Walking a minibinder across a greasy helical patch on a TerB family protein

The target is a TerB family tellurite resistance protein from Cytophagales, and the sequence shown may be one domain of it. The site poses a mixed chemical problem. Helices offer a greasy surface of leucine, alanine, methionine and proline, but acidic and basic side chains sit among these residues, and a polar loop runs along the edge. A binder therefore has to bury oily side chains, answer charges with opposite charges, and find partners for the polar groups of the loop. The binder here is a minibinder of 77 residues.

Target sequence: MKFENRDIFEQIGTLFYAIAAEQHVKPLEVAELKMLISRDWLPRNLDQTKSFVSDETHFILTTLDTLQAAETPARAAFNQFVGFYKLHPEVFTSDLTQRILDTARDITRIFRADNPLDNANLVALKALFSPENVNS
Starting binder sequence: MESFEEILERIEAFLEDEDDKRLVRALIKMVREEEKGEVTLSQILQAAEIFRDFVRPEGEVDDLLTRLIRKVRAEMQ

A model of the two together, with the target as the first chain:
């Protein structure tokens, strides 16, 4: 089954919002989150004659604004992503899930620096993306 | 001429708000990563637009930011 990139990357943005927003996320923190995501998610080796943000990154970034303006609870946003993934795991390649995990770690490091171990959301994400869960 | 980092350091010097200074410092860090090949010019351009949307600069800061964006686009060609 094929999904529009918009649907997939809005869910990824919903996840990143949830990880950052375990507490209230202020406008400065949203701007910082957008810079981090732009660093991780814009194509690094894309033809540099393109001077605009990719559609994928655009969908992630605009989703952050929408969720912040709505004051969406972090748990609701996290559960929304998990629900989408469980219904449509086939749209998430191993490369995509690894990029998601790498970015989620970066967000946690910046926004949740007091946790010396993976936070609960990172643990849940690793379990969700594990192929072993498919066989259990 | 002025490097991306030199332009941004001048912007930082004009800013008074600590949140604005924190954000421009994040942009300076990305420019340093671009010099190492870890970040692309299109990622710098997007980060500069994020900075502009947050700060909504006027006067000298706006002039310097416009110069930065123009220089980034010129080097992307």
């Amino acid at each position: 089954m094929k999904f529009e990139n918009r649907d997939i990357f809005e869910q990824i943005g919903t996840l990143f919002y949830a990880i950052a927003a375990e507490q209230h996320v202020k406008p400065l923190e949203v701007a910082e989150l957008k810079m981090l995501i732009s660093r991780d998610w814009l194509p690094r080796n894309l033809d540099q004659t393109k001077s605009f943000v990719s559609d994928e990154t655009h969908f992630i970034l605009t989703t952050l604004d929408t969720l912040q303006a709505a004051e969406t609870p972090a748990r609701a946003a996290f559960n929304q992503f998990v629900g989408f993934y469980k219904l449509h795991p086939e749209v998430f390649t191993s490369d995509l899930t690894q990029r998601i995990l790498d970015t989620a770690r970066d967000i946690t490091r910046i926004f949740r620096a007091d946790n010396p171990l993976d936070n609960a959301n990172l643990v849940a994400l690793k379990a969700l993306f594990s192929p072993e869960n498919v066989n259990s | 001429m002025e490097s991306f980092e030199e332009i941004l350091e001048r912007i930082e010097a004009f800013l008074e708000d600590e949140d604005d200074k924190r954000l421009v410092r994040a942009l300076i860090k990305m420019v340093r990563e671009e010099e190492k090949g870890e970040v692309t010019l299109s990622q710098i351009l997007q980060a500069a637009e994020i900075f502009r949307d947050f700060v909504r600069p006027e006067g000298e800061v706006d002039d310097l930011l416009t110069r930065l964006i123009r220089k980034v686009r010129a080097e992307m060609q």

Structures and outcomes alike are computed, not measured: each effect comes from comparing how a structure prediction model scores the interfaces. Whether any of these designs really binds is unknown.

In the starting model, binder helices 2 and 3 do most of the work. L23, I50 and F54 cover the target's greasy residues, from P27 and L28 through A31 to M35. Binder R22 forms a salt bridge with target E32, and binder E33 forms one with target R39. Nearer the target's loop, the side chain of binder Q43 hydrogen-bonds to the backbone of S38, R39 and L42. Each round changes the incumbent, the best design so far, and a change is carried forward only if the result becomes the new incumbent.

Round 1. The change is L23I/E38W/F54V, and the result is a much poorer predicted binder, so the incumbent stays. In the incumbent, L23 on helix 2 packs against target L28, A31, E32 and M35, while F54 on helix 3 covers P27, L28 and A31. E38, in the loop between these helices, only grazes R44. With all three changed, the model no longer places the binder with confidence, so there are no new contacts to compare. Valine is much smaller than phenylalanine and may leave part of the greasy patch uncovered, but the round cannot separate the three changes.

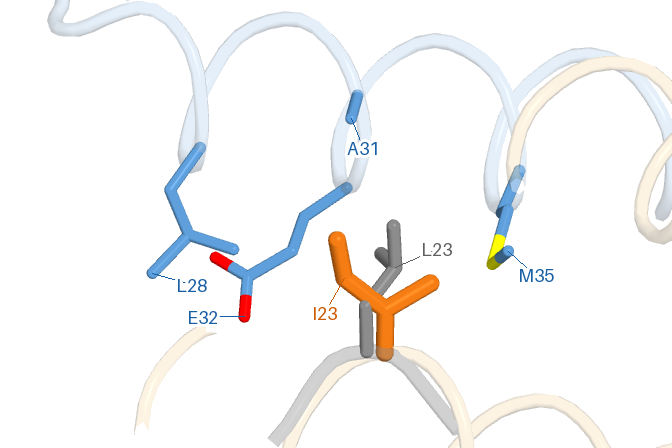
Close-up of L23I, with the variant laid onto the earlier design's pose: the old side chain is gray, the new one orange, and target residues L28, A31, E32 and M35 are blue. These views use one predicted model apiece and draw its polar contacts as dashes; a bond that most other predictions lack is treated as absent in the text.

Round 2. Next comes L27M/S42T/F54D, whose predicted effect is negative; the incumbent is kept. Two of the new side chains gain contacts: M27 on helix 2 now packs against target M35, which L27 only brushed, and T42 at the start of helix 3 reaches V53. D54, however, keeps only A31 of the three residues that F54 covered. The whole pose shifts, and binder R22 loses its packing on L28. A likely reason is that a charged aspartate is a poor substitute for an aromatic ring on an oily surface, though the other changes may contribute.

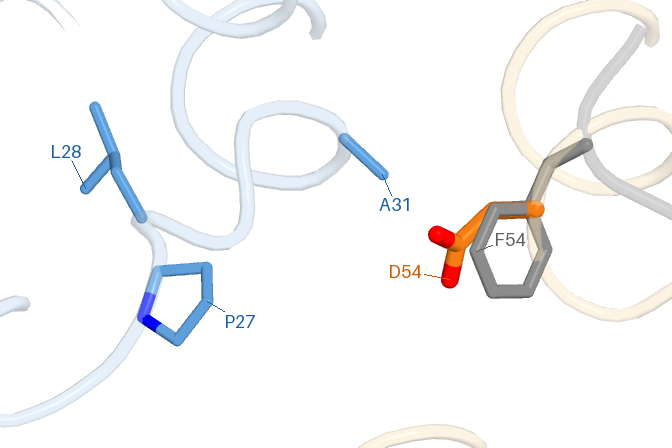
Close-up of F54D beside target residues P27, L28 and A31.

Round 3. F54K is tested alone, and it is less likely to bind, by the model; the incumbent remains. K54 still packs on target A31 but gives up P27 and L28. Binder D19 and R22 also lose their packing on L28, and D19 now lies close to target E29, which carries the same negative charge. L27 gains packing on M35, but that does not rescue the prediction. Because this is a single change, the loss belongs to position 54, probably because lysine's charge suits this greasy patch badly.

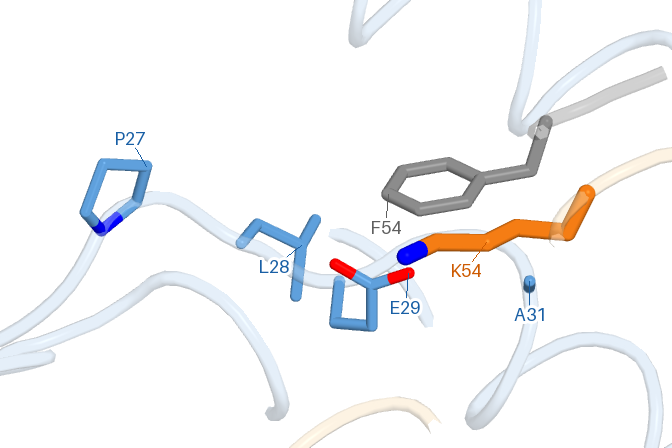
Close-up of F54K beside target residues P27, L28, E29 and A31.

Round 4. With E38L/L45V/F51Y the predicted effect is strongly negative, and nothing is carried forward. None of the three residues is a major contact in the incumbent: E38 in the loop grazes target R44, F51 on helix 3 grazes M35, and L45 on helix 3 touches nothing steadily. Even so, the model loses its confident placement of the binder. Replacing E38 removes a negative charge near the positive R44, which may hurt, but the contacts do not explain so large a drop.

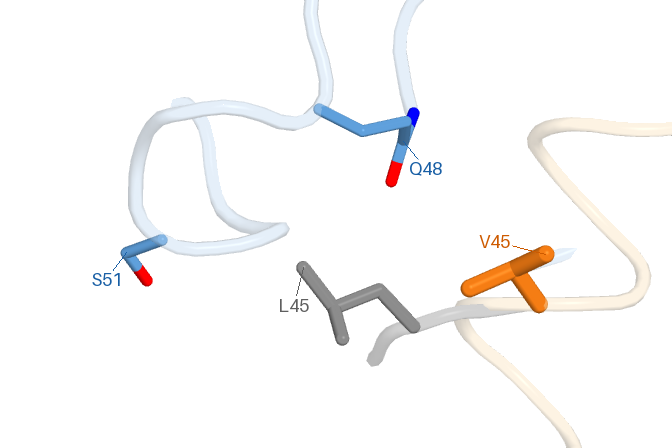
Close-up of L45V, with target residues Q48 and S51 drawn.

Round 5. L27E, a single change on helix 2, gives a far poorer predicted binder, and the incumbent holds. L27 makes only light contact with target M35, yet with glutamate in its place no trustworthy pose emerges. The probable reason is that a negative charge is unwelcome in such oily surroundings. A residue can evidently matter to the prediction without being a large contact.

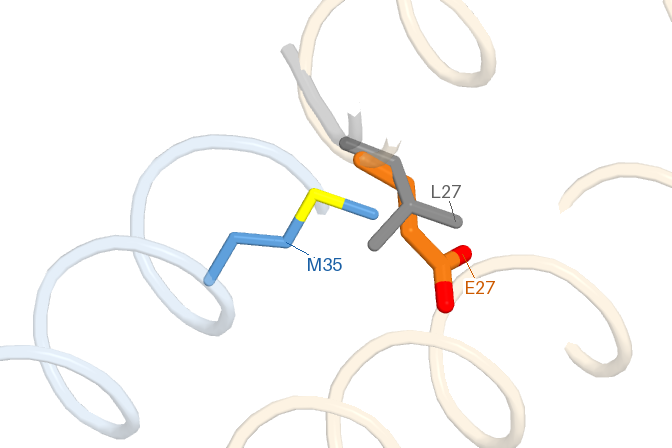
Close-up of L27E beside target residue M35.

Round 6. R22P/A26S, both on helix 2, is much less likely to bind, by the model, so neither change is kept. R22 packs on target L28 and E32 and forms a salt bridge with E32; A26 just touches M35. The changed design has no confidently predicted interface. Proline has no positive charge to offer E32, so the lost salt bridge is a plausible cause, although the part played by A26S remains unknown.

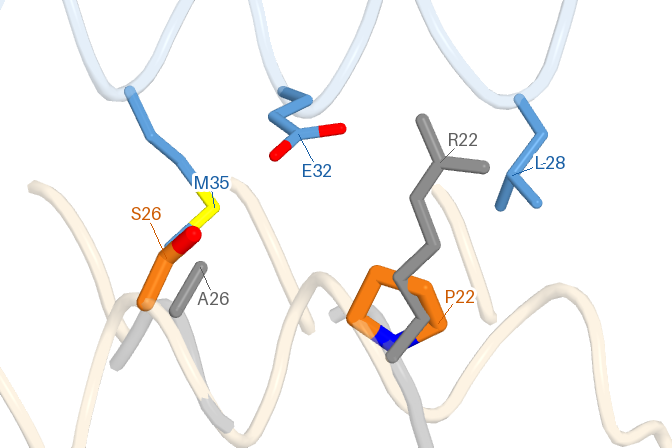
Close-up of R22P/A26S beside target residues L28, E32 and M35.

Round 7. F51Y is now made by itself, and its predicted effect is strongly negative; the incumbent is unchanged. The swap adds one hydroxyl group to a ring that only skims target M35, and the model can no longer settle on a pose. That polar group may sit badly in a greasy setting, but such a light contact does not account for the size of the loss.

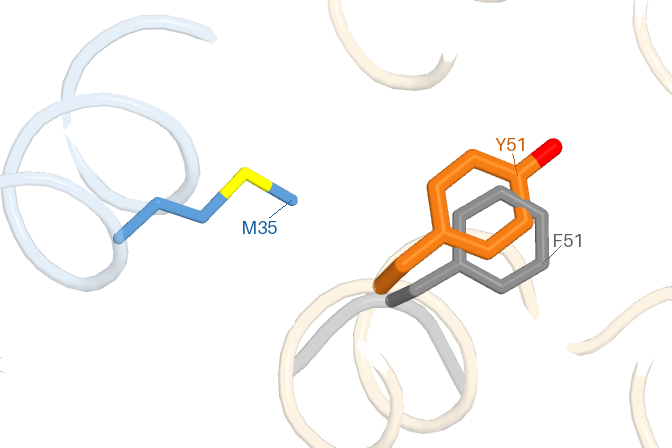
Close-up of F51Y beside target residue M35.

Round 8. M30F/V39L/S42N is a better predicted binder, and all three changes enter the incumbent. On helix 2, M30 packed on target R39 alone, whereas F30 packs on both M35 and R39. In the loop, L39 keeps the packing on R39 that V39 had. At the start of helix 3, S42 barely met L42, while N42 packs on Q48. Larger side chains probably cover more of the target here, but the gain belongs to the set, not to any one member.

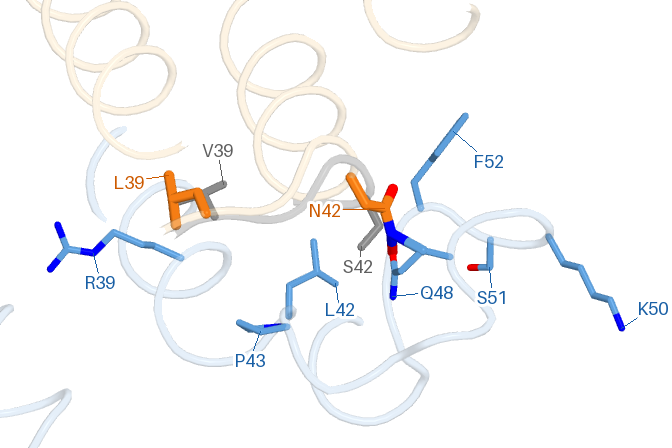
Close-up of S42N/V39L, with target residues R39, L42, P43, Q48, K50, S51 and F52 drawn.

Round 9. The change E33D/R56K has a positive predicted effect, and both substitutions are carried forward. D33 on helix 2 keeps the salt bridge to target R39 that E33 made. Position 56, in a loop, has no steady target contact before or after. Elsewhere, L23 loses its packing on E32. Both changes preserve charge, which may be why little is disturbed, but the contacts do not explain the improvement.

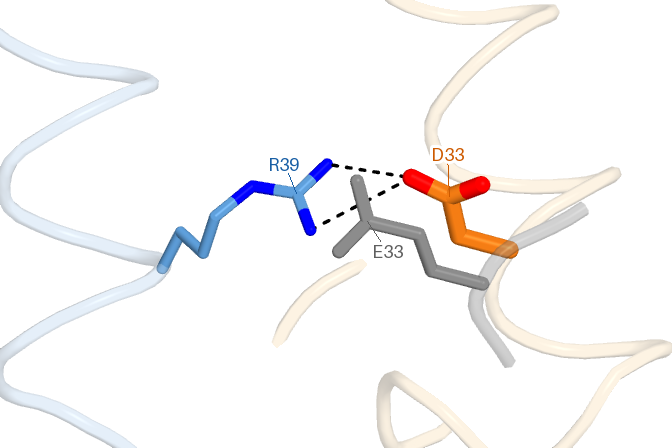
Close-up of E33D beside target residue R39.

Round 10. F30Y/Q43Y/F54V/M76N yields a far poorer predicted binder, and the incumbent stands. Before the change, F30 packs on target M35, and F54 covers P27, L28 and A31. Q43 on helix 3 packs on L42 and P43, and its side chain hydrogen-bonds to the backbone of S38 and R39. M76 on helix 4 only grazes T49. Afterward no confident pose remains to inspect. F54V again trades a large ring for a small side chain, a possible cause, but four changes at once leave the blame unassigned.

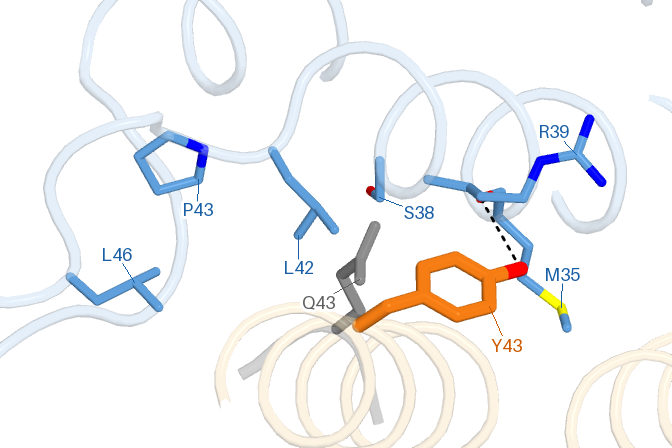
Close-up of Q43Y, with target residues M35, S38, R39, L42, P43 and L46 drawn.

Round 11. T40G, a lone change in the loop, is more likely to bind, by the model, and becomes part of the incumbent. T40 had no steady contact, and G40 merely brushes target R44; the larger differences are around it. The backbone of binder G37 now hydrogen-bonds to R44, the side chain of N42 hydrogen-bonds to the backbone of P43, and Q43 packs on R44. In exchange, Q43 loses its hydrogen bonds to the backbone of S38 and R39 and its packing on L42. Glycine is small and flexible, which perhaps lets the loop settle differently against the target.

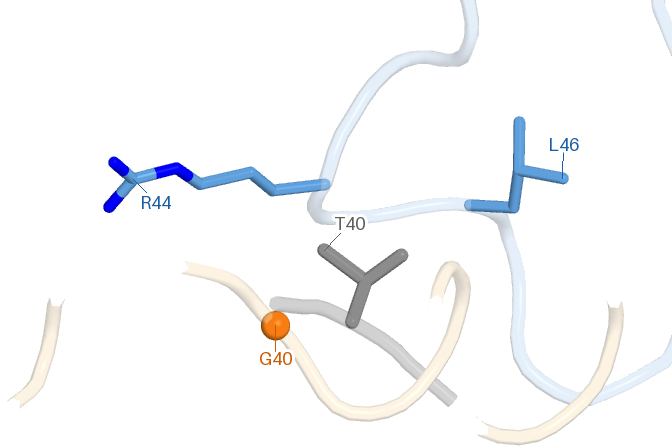
Close-up of T40G beside target residues R44 and L46.

Round 12. N42E/Q43H/I50V/F51Y, all on helix 3, has a negative predicted effect, and the incumbent is retained. E42 gives up packing on target L46 and the hydrogen bond to the backbone of P43, but it packs on R44 and bonds to the backbone of N45. H43 contacts more than Q43 did, adding R39 and L42. V50 and Y51 touch the same residues as their predecessors. The pose survives with plenty of contacts, so they do not explain the loss, and no single change can be blamed.

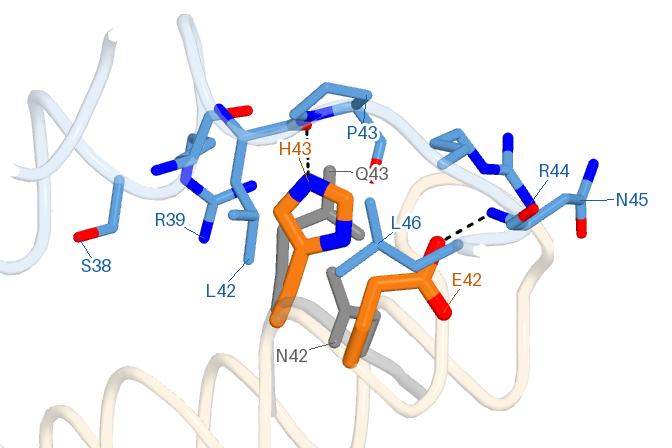
Close-up of Q43H/N42E, with target residues S38, R39, L42, P43, R44, N45 and L46 drawn.

Round 13. D19N/R22F/F30R, all on helix 2, is a much poorer predicted binder, and the incumbent is untouched. D19 packs on target L28, R22 pairs with the negative E32, and F30 packs on M35 and R39. The changed design has no pose the model trusts. The charges now look misplaced: F22 offers nothing positive to E32, while R30 brings a positive charge toward the positive R39. That may explain the drop, though the three effects cannot be separated.

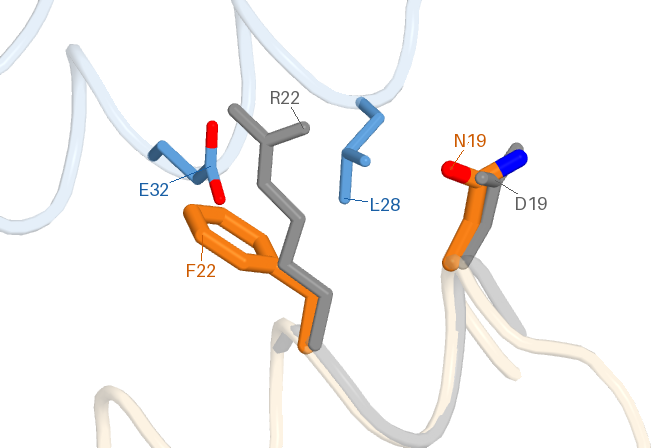
Close-up of R22F/D19N, with the variant laid onto the earlier design's pose beside target residues L28 and E32.

Round 14. V24L/A26P/Q43H/E75A has a positive predicted effect, and all four changes join the incumbent. P26 on helix 2 packs on target M35, which A26 only skimmed. H43 keeps the hydrogen bond to the backbone of L42 and the packing on R44, and adds packing on L42. Its neighbor N42 gains packing on N45 and a hydrogen bond to that residue's backbone. Positions 24 and 75 have no steady contact before or after. The added contacts probably help, but credit stays with the group.

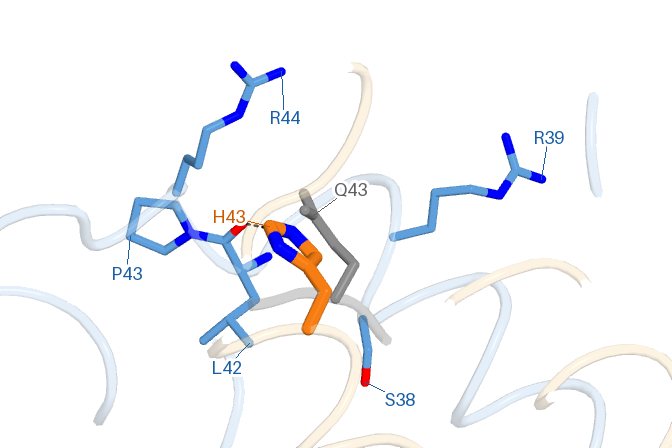
Close-up of Q43H, with target residues S38, R39, L42, P43 and R44 drawn.

Round 15. L27F/F51M is far less likely to bind, by the model, and the incumbent is kept. Both residues lie lightly against target M35, one from helix 2 and the other from helix 3. Both replacements are still greasy, yet the confident pose is gone. Size or shape may therefore matter here as well as oiliness, although the light contacts alone would not have suggested so large a loss.

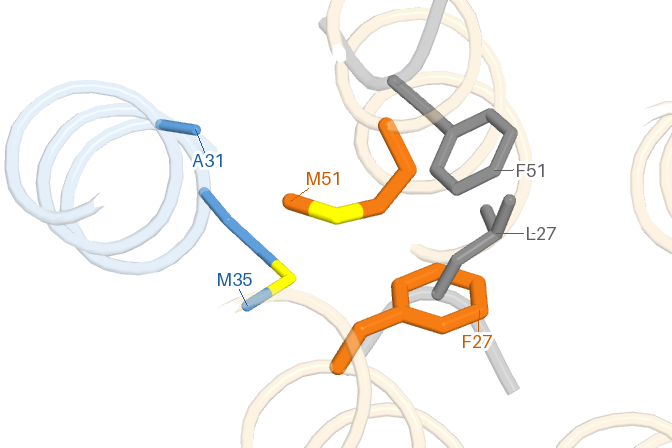
Close-up of F51M/L27F beside target residues A31 and M35.

Round 16. L27V/G37D/N42S/F54M has a strongly negative predicted effect, and the incumbent stays as it was. The incumbent's N42 packs on target R44 and N45 and hydrogen-bonds to the backbone of P43 and N45, G37 bonds to R44 through its own backbone, and F54 covers P27, L28 and A31. None of this can be traced in the changed design, which lacks a confident pose. Serine is shorter than asparagine and may not reach as far, but any of the four changes could be responsible.

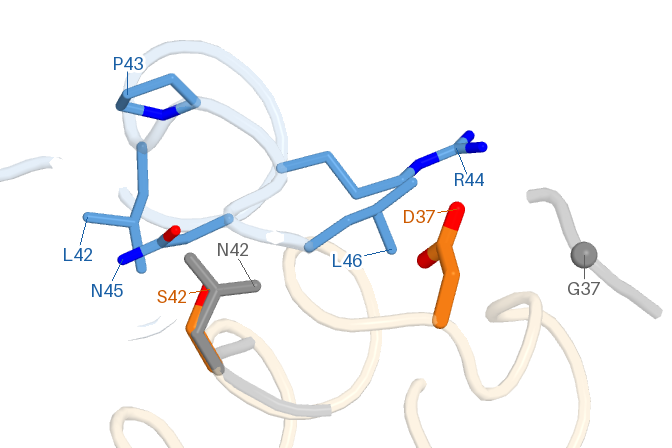
Close-up of N42S/G37D, with the variant laid onto the earlier design's pose beside target residues L42, P43, R44, N45 and L46.

The best design overall is the incumbent set in round 14. It is a far better predicted binder than the starting design, and its interface is modelled with confidence.

Best binder sequence: MESFEEILERIEAFLEDEDDKRLLRPLIKFVRDEEKGELGLNHILQAAEIFRDFVKPEGEVDDLLTRLIRKVRAAMQ

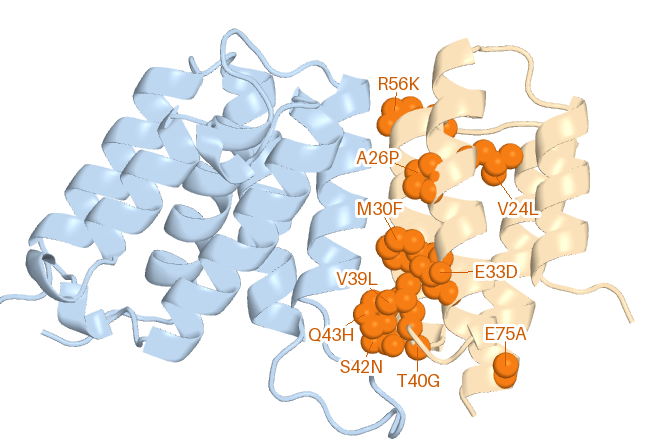
The whole final complex, with the target pale blue, the binder pale orange, and the side chains that differ from the start shown as orange spheres.

What this target wants from a binder

The predictions favor a greasy core on binder helices 2 and 3. F54 is its clearest anchor, over target P27, L28 and A31: lysine there is predicted to be worse on its own, and aspartate, valine and methionine appear only in losing sets. L23 and I50 extend this core toward M35, and the predictions give no reason to replace either. L27 and F51 touch the target lightly but tolerate change poorly: glutamate at 27 and tyrosine at 51 each cost a great deal alone, and no set that alters either position improves the prediction.

Charge needs matching. R22 suits target E32, and both sets that remove it do far worse. Near target R39, a large greasy residue at 30 and another at 39 belong to the improved design, while arginine at 30 appears only in a set that fails badly.

Along the target's loop, the favored pattern is polar and compact: N42 and H43 reaching backbone groups, and glycine at 40, the one improvement here isolated as a single change. Histidine at 43 occurs in both a better and a worse set, so its own value is unsettled. Above all, the predictions advise against putting charge into the greasy core or trimming F54, and against assuming that a residue with few contacts is free to change.